A glutamate on an exposed strand marks this binding site, with a methionine next to it and a partly hydrophobic loop nearby. The target is an AMP-binding enzyme C-terminal domain-containing protein from a marine sediment metagenome, and the binder is a 71-residue helical minibinder. All structures and binding effects described here come from computer prediction, not laboratory measurement.

Target sequence: MDRVGDTFRWKGENVSTEEVEAVINDFDQVEMSCVYGVLIPNTEGRAGMVSLVTNSQSHKDFDFSRFYLKLQGSLPEYAIPKFIRFTPELITTATLKIQKGNLKKESFNLEKIEDTLYILLPNSPGYELLTKEIYDGILNSKYNF

Starting binder: DPEFDEFMRLAAVASSPDQLAYVRRLNFFMAQMAQIVAAGANPETDPKYQQLRRQKRRVLARLRELIRASQ

Here is the predicted structure of the unmutated complex.
Amino acid sequence: MDRVGDTFRWKGENVSTEEVEAVINDFDQVEMSCVYGVLIPNTEGRAGMVSLVTNSQSHKDFDFSRFYLKLQGSLPEYAIPKFIRFTPELITTATLKIQKGNLKKESFNLEKIEDTLYILLPNSPGYELLTKEIYDGILNSKYNF
Amino acid sequence: DPEFDEFMRLAAVASSPDQLAYVRRLNFFMAQMAQIVAAGANPETDPKYQQLRRQKRRVLARLRELIRASQ
Repeated sequence: MDRVGDTFRWKGENVSTEEVEAVINDFDQVEMSCVYGVLIPNTEGRAGMVSLVTNSQSHKDFDFSRFYLKLQGSLPEYAIPKFIRFTPELITTATLKIQKGNLKKESFNLEKIEDTLYILLPNSPGYELLTKEIYDGILNSKYNF
Repeated sequence: DPEFDEFMRLAAVASSPDQLAYVRRLNFFMAQMAQIVAAGANPETDPKYQQLRRQKRRVLARLRELIRASQ
């Protein structure tokens, strides 16, 4: 089997973006996904983030509990994305690959992203809205990822 | 191929930004599936091809519904 796609490292573990995408793309509400690593201040490595195109115009119709259960059943904890971005479209290159450059550059920066973001906080039972308060807390190292 | 024929019919009438976004997603899936076959993989057993086929079918159904609702 040929290894395809990029990897990132989190908590000393390698995470294959294609392996995580394969699990996510099998969820019935996900139409397309793109997994990448983002830097959290004062942490080692990169935390997983996923941009999702879903089958609904509203992220409020997304079944976060079923989604998280699917990820927990299929992925090791370190590979489960900490951030979710809901985007209306993923842009492709002329070579028919999803463009990750701008997604990686925007990271989880609420000041640059108009899309809605969700976060899996340490010891949380599930994903919750990435509010400005939580975002500021992340930047100030309030949470132990 | 009945699914390709249906795609072609739906793509011919797609006009709204949402409808055109679905057409682009379908083209992406079909292009990825074609690349896998061109690389010599067996589409009946290749896991990536099979996943793309499932994704394509879900999105095709959504495009059908979206176009129907706009008429």

The binder meets the target through its second and third helices, both of which reach that glutamate, Glu31. Each mutant is made from and compared with the current lead, meaning the best design so far, initially the starting binder.

## Mutant 1: R24Y/R25N

Problem: On helix 2, Arg24 forms a salt bridge with target Glu89. Arg25 forms one with target Glu31, packs against Met32 and Val53, and hydrogen-bonds to the Pro88 backbone. Is R24Y/R25N bad news for binding?

Solution: Yes, the prediction is very bad news. No reliable bound arrangement emerges. Losing both positive charges beside acidic residues probably matters, though the two mutations cannot be judged separately.

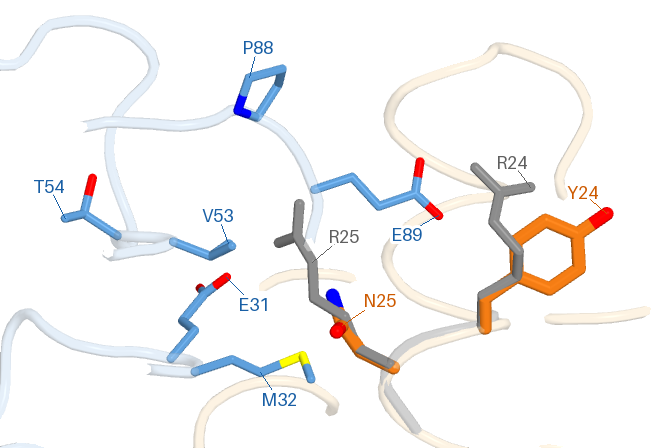
R24Y/R25N is overlaid on the earlier pose near target Glu31, Met32 and Glu89, with old side chains gray, new ones orange and target residues blue. Here and below, any dashes link polar atoms that lie close in one sampled model; the description keeps to bonds found in a majority of the models.

## Mutant 2: R25E

Problem: This time only Arg25, the partner of target Glu31, changes. Should R25E go into affinity maturation?

Solution: No, it seems to undermine predicted binding severely. The model cannot place the binder with confidence. A glutamate here would face another negative charge, likely turning attraction into repulsion.

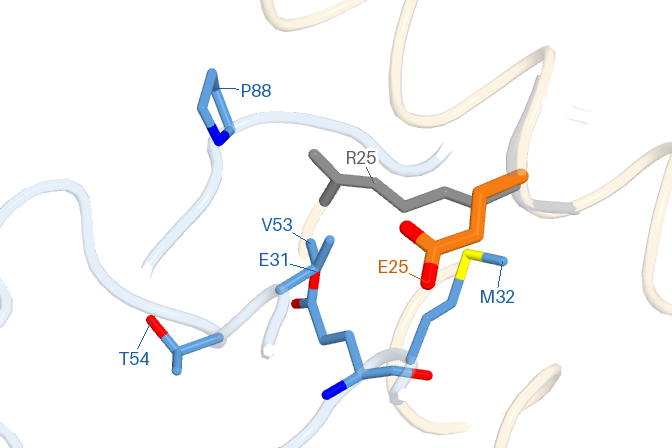
R25E is overlaid on the earlier pose near target Glu31, Met32, Val53 and Pro88.

## Mutant 3: A41G/R58K

Problem: Ala41 lies in a binder loop with no lasting target contact. Arg58, on helix 3, hydrogen-bonds to the backbone of target Asn25 and Val30. Does A41G/R58K bind less or more avidly than the current lead?

Solution: More avidly, by prediction, and it becomes the current lead. Lys58 keeps those bonds, adds one to the target's Phe27 backbone and rests against Asp28. Binder Tyr22 gains a hydrogen bond to target Glu31, while binder Gln51 stops packing against target Asn25. Lysine's compact charged tip may suit this cluster of backbone carbonyls. Gly41 remains out of contact, but a contribution from it cannot be excluded.

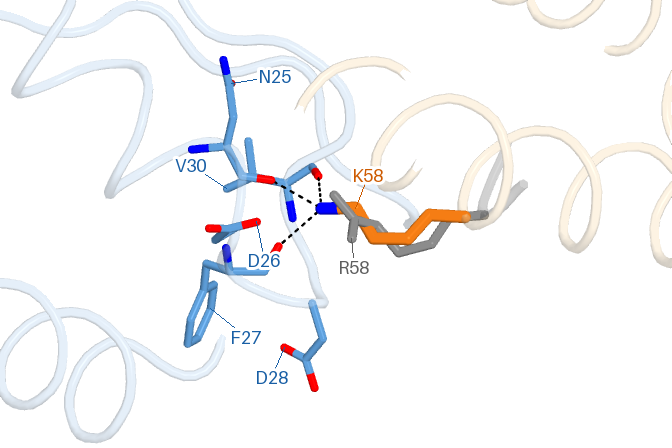
R58K is shown with target Asn25, Phe27, Asp28 and Val30.

## Mutant 4: R62V

Problem: Arg62, further along helix 3, only grazes target Glu31 and Asn55. Is R62V likely to make the binder stickier?

Solution: No, predicted binding is essentially unchanged, and the lead keeps Arg62. Valine just brushes Glu31. Such a marginal contact presumably leaves little to lose.

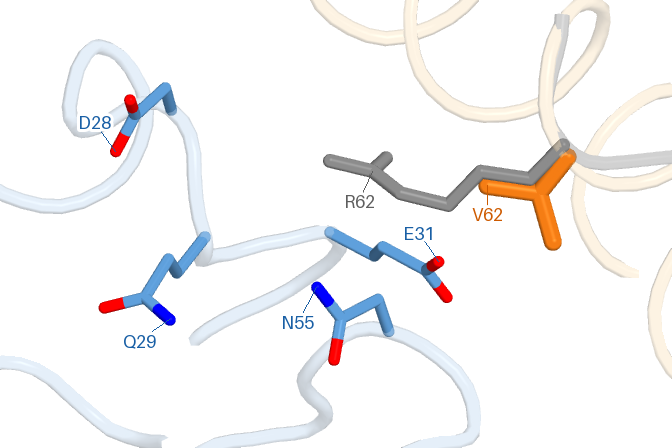
R62V is shown with target Glu31 and Asn55.

## Mutant 5: Q35Y/Q51P

Problem: In the current lead, Gln35 on helix 2 leans against target Leu96, and Gln51 on helix 3 hydrogen-bonds to target Asp26. Does Q35Y/Q51P undermine what the lead does well?

Solution: Yes, modelled binding falls sharply. Tyr35 scarcely reaches target Met1, and Pro51 has no stable contact. Binder Lys48 gains a salt bridge to target Glu18, but binder Arg25 leaves target Val53. Proline may distort helix 3, although the tyrosine could also be responsible.

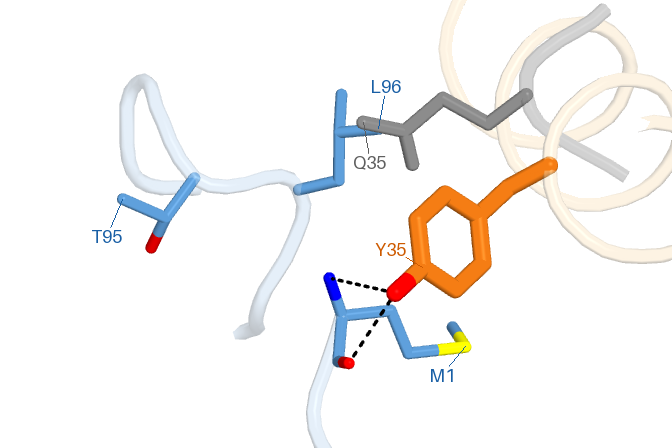
Q35Y is shown with target Met1, Thr95 and Leu96.

## Mutant 6: A31T/R62H

Problem: Binder Ala31, on helix 2, sits against target Leu96, while Arg62 lightly touches target Glu31 and Asn55. If A31T/R62H were made, would binding suffer?

Solution: Yes, it is predicted to suffer. Thr31 still meets Leu96, and His62 hydrogen-bonds to Glu31 and packs against Asn55, but binder Gln35 loses its contact with Leu96. The branched threonine may crowd that spot, though neither mutation is isolated. New contacts do not guarantee a better design.

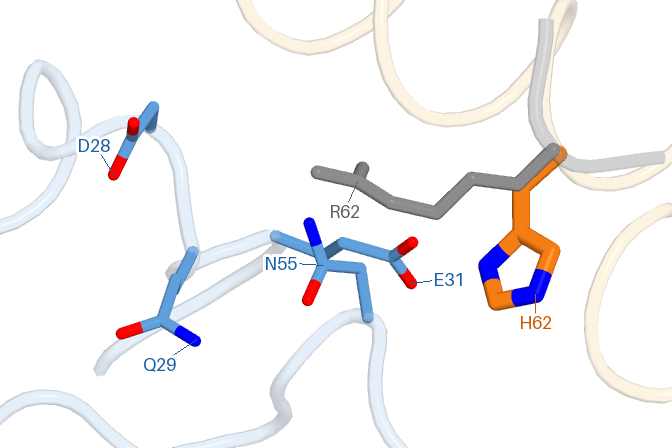
R62H is shown with target Glu31 and Asn55.

## Mutant 7: A31M/K58V

Problem: Binder Ala31 touches target Leu96, and Lys58 bonds to the backbone of target Asn25, Phe27 and Val30. Is A31M/K58V bad news for the binder?

Solution: Yes, predicted binding is far weaker, with no dependable pose. Valine's side chain cannot donate lysine's hydrogen bonds, and methionine may be too large beside Leu96. Either could explain the loss.

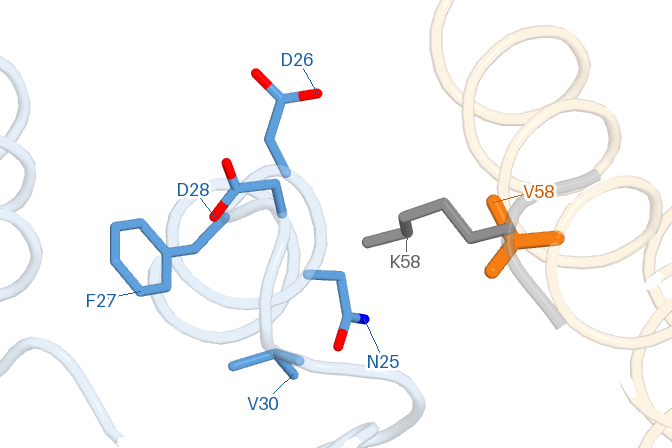
K58V is shown with target Asn25, Phe27, Asp28 and Val30.

## Mutant 8: Q55L

Problem: Gln55, on helix 3, packs against target Asn25 and hydrogen-bonds to the backbone of target Glu31. Does Q55L belong in affinity maturation?

Solution: No, it appears to damage computed binding badly. The complex has no trustworthy pose. Leucine is similar in size but has no amide, so it would probably leave the target's backbone without a partner.

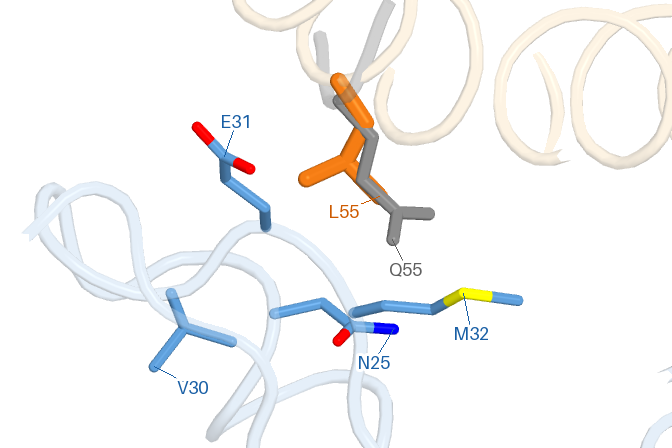
Q55L is shown with target Asn25, Val30, Glu31 and Met32.

## Mutant 9: A31G

Problem: The methyl group of binder Ala31 rests on target Leu96. Does the A31G mutant bind less or more avidly than the current lead?

Solution: More avidly, the model says, and it takes over as the current lead. Gly31 hardly touches Leu96, but binder Gln32 gains a hydrogen bond to that residue's backbone. Binder Arg25 loses its packing against target Val53. Removing the methyl may let helix 2 settle closer to the loop, consistent with the poorer mutants that carry threonine or methionine here.

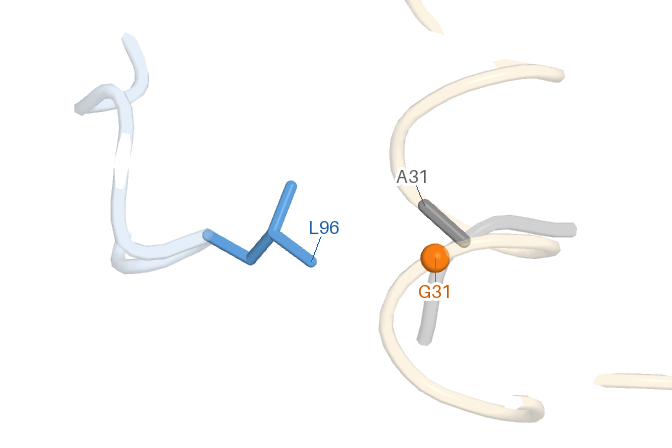
A31G is shown with target Leu96.

## Mutant 10: D18E

Problem: Asp18, early in helix 2, makes no persistent contact with the target. Is D18E likely to make the binder stickier?

Solution: No, binding is expected to stay much the same, so Asp18 remains. The longer glutamate only skims target Gln57, apparently too lightly to matter.

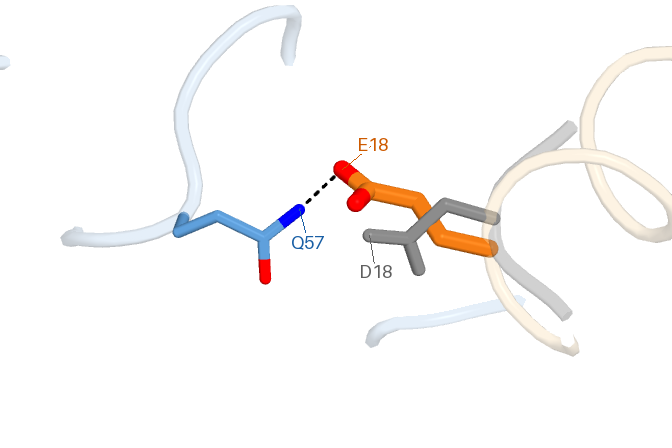
D18E is shown with target Gln57.

## Mutant 11: Y22K

Problem: Tyr22, on helix 2, lies against target Glu31 and hydrogen-bonds to it. Does Y22K undermine what the current lead achieves?

Solution: No, it builds on it with a large predicted gain and becomes the current lead. Lys22 forms a salt bridge with Glu31. Binder Asp18 now packs against target Gln57, and Arg25 regains target Val53. A second positive charge likely complements the glutamate better than a neutral hydroxyl does.

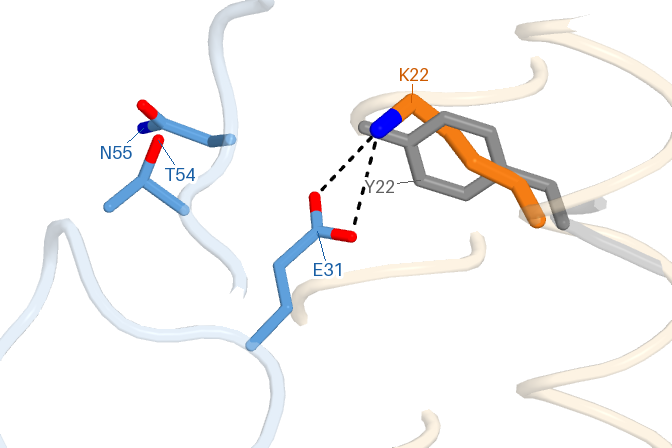
Y22K is shown with target Glu31, Thr54 and Asn55.

## Mutant 12: F28V

Problem: Phe28, on helix 2, nestles among target Met32, Thr92, Leu96, Lys97 and Ile98. Would binding suffer with F28V?

Solution: No, it holds steady in the prediction, and the lead retains Phe28. Valine reaches only Met32 and Thr92, while binder Gln35 trades packing against Leu96 for a hydrogen bond to the target's Thr95 backbone. That may compensate, but the contacts do not fully explain why the ring is dispensable.

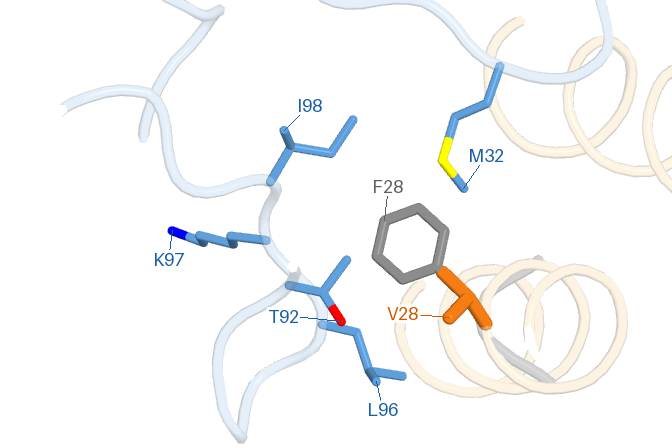
F28V is shown with target Met32, Thr92, Leu96, Lys97 and Ile98.

## Mutant 13: Q55E

Problem: Binder Gln55 still contacts target Asn25 and the Glu31 backbone. Is Q55E, which keeps its shape, bad news for binding?

Solution: Yes, the predicted loss is large. No convincing complex is found. Like leucine, glutamate lacks the amide's hydrogen-bond donor, and it also brings negative charge to an acidic surface.

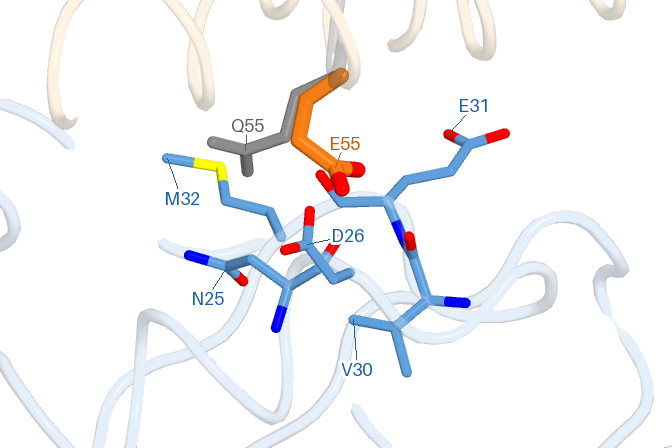
Q55E is overlaid on the earlier pose near target Asn25, Asp26, Val30 and Glu31.

## Mutant 14: Q32N

Problem: Gln32, on helix 2, hydrogen-bonds to the backbone of target Leu96. Should Q32N go into affinity maturation?

Solution: It is optional, since predicted binding seems unaffected, and the lead keeps Gln32. Asparagine makes the same bond, so the shorter amide apparently reaches well enough.

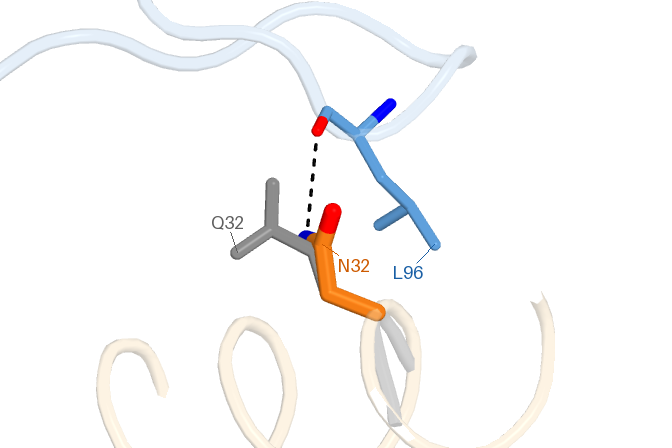
Q32N is shown with target Leu96.

## Mutant 15: Q55Y

Problem: Binder Gln55 lies against target Asn25, with its amide bonded to the Glu31 backbone. Does Q55Y bind less or more avidly than the current lead?

Solution: Much less avidly, by prediction. The binder's placement becomes uncertain. Tyrosine can donate a hydrogen bond, but its bulky ring probably cannot position the hydroxyl suitably. Together with leucine and glutamate, this suggests a need for both glutamine's shape and its chemistry.

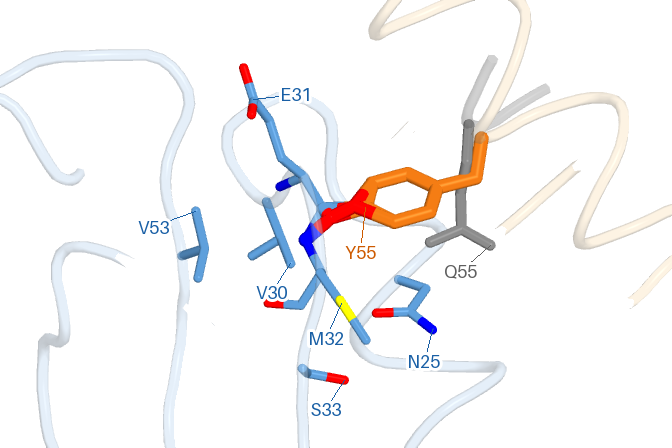
Q55Y is shown with target Asn25, Val30, Glu31, Met32 and Val53.

## Mutant 16: Q32F

Problem: Binder Gln32 uses its amide to bond to the target's Leu96 backbone. Is Q32F likely to make the binder stickier?

Solution: No, computed binding is about the same, and the lead stands. Phe32 gives up the bond and packs against target Arg3, while binder Phe28 loses target Ile98. The new packing may offset the losses, and the hydrogen bond appears to be replaceable.

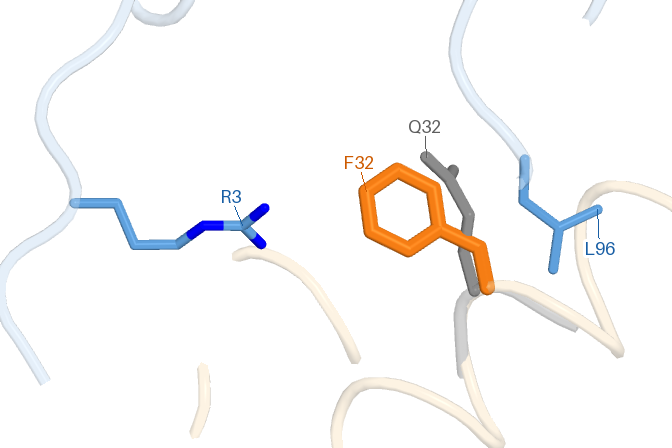
Q32F is shown with target Arg3 and Leu96.

## Mutant 17: R24T/F28Y

Problem: Binder Arg24 pairs with target Glu89, and Phe28 covers the patch around target Met32 and Leu96. Does R24T/F28Y undermine the current lead's hold on the target?

Solution: Yes, predicted binding declines. Thr24 has no consistent contact, while Tyr28 keeps the ring's packing except with target Lys97. The lost salt bridge is a plausible cause, but the added hydroxyl may also be unwelcome.

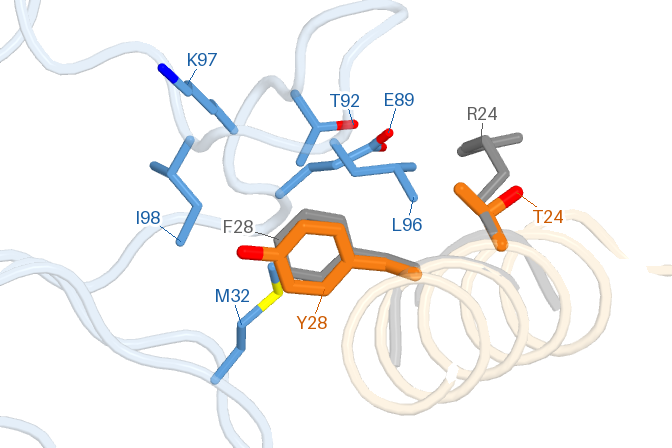
R24T/F28Y is shown with target Met32, Glu89, Thr92, Leu96, Lys97 and Ile98.

## Mutant 18: R62D

Problem: In the current lead, Arg62 hydrogen-bonds to the backbone of target Asn55. If R62D were made, would binding suffer?

Solution: Yes, modelled binding weakens. Asp62 loses that bond and sits close to the like charge of target Glu31. Since neutral valine was tolerated in an earlier lead, repulsion is the likelier explanation.

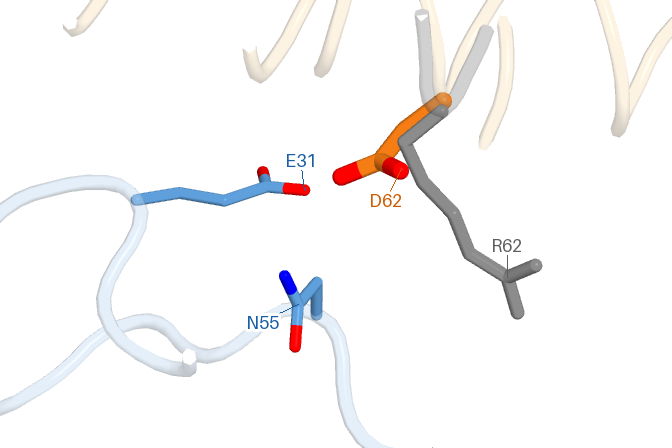
R62D is shown with target Glu31 and Asn55.

## What the target asks of a binder

The best design is mutant 11, which carries Y22K/A31G/A41G/R58K. It has a confidently modelled interface and is predicted to bind far better than the starting binder.

Final binder: DPEFDEFMRLAAVASSPDQLAKVRRLNFFMGQMAQIVAAGGNPETDPKYQQLRRQKRKVLARLRELIRASQ

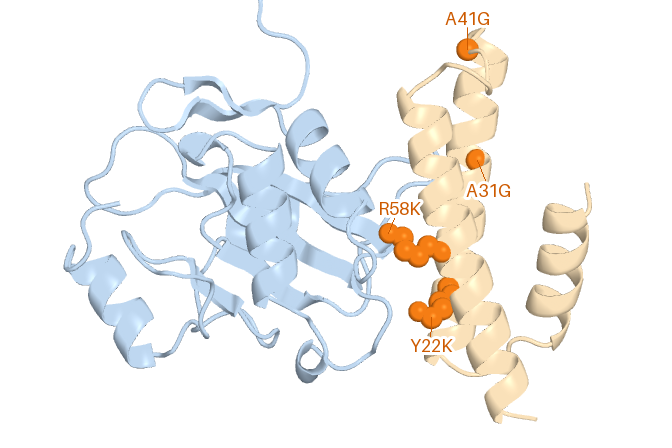
The final complex is shown with the target pale blue, the binder pale orange and the side chains that differ from the start as orange spheres.

The predictions favor positive charge around target Glu31, supplied by binder Lys22 and Arg25. On helix 3, they favor glutamine at 55 for the Glu31 backbone and lysine at 58 for the backbone of target Asn25, Phe27 and Val30. Binder Arg24, paired with target Glu89, also looks worth keeping, although positions 24 and 58 were changed only alongside other mutations.

Near target Leu96, the predictions favor glycine at binder position 31. Position 28 accepts phenylalanine or valine against target Met32, and positions 18, 32 and 62 allow some variety. Binder Phe29 against target Met32 and Arg54 paired with target Asp26 persist in the models but are untested.

The clearest things to avoid are acidic side chains at binder positions 25, 55 and 62, all near target Glu31, and hydrophobic or aromatic replacements for Gln55. With less certainty, the predictions also disfavor bulk at position 31 and proline within helix 3.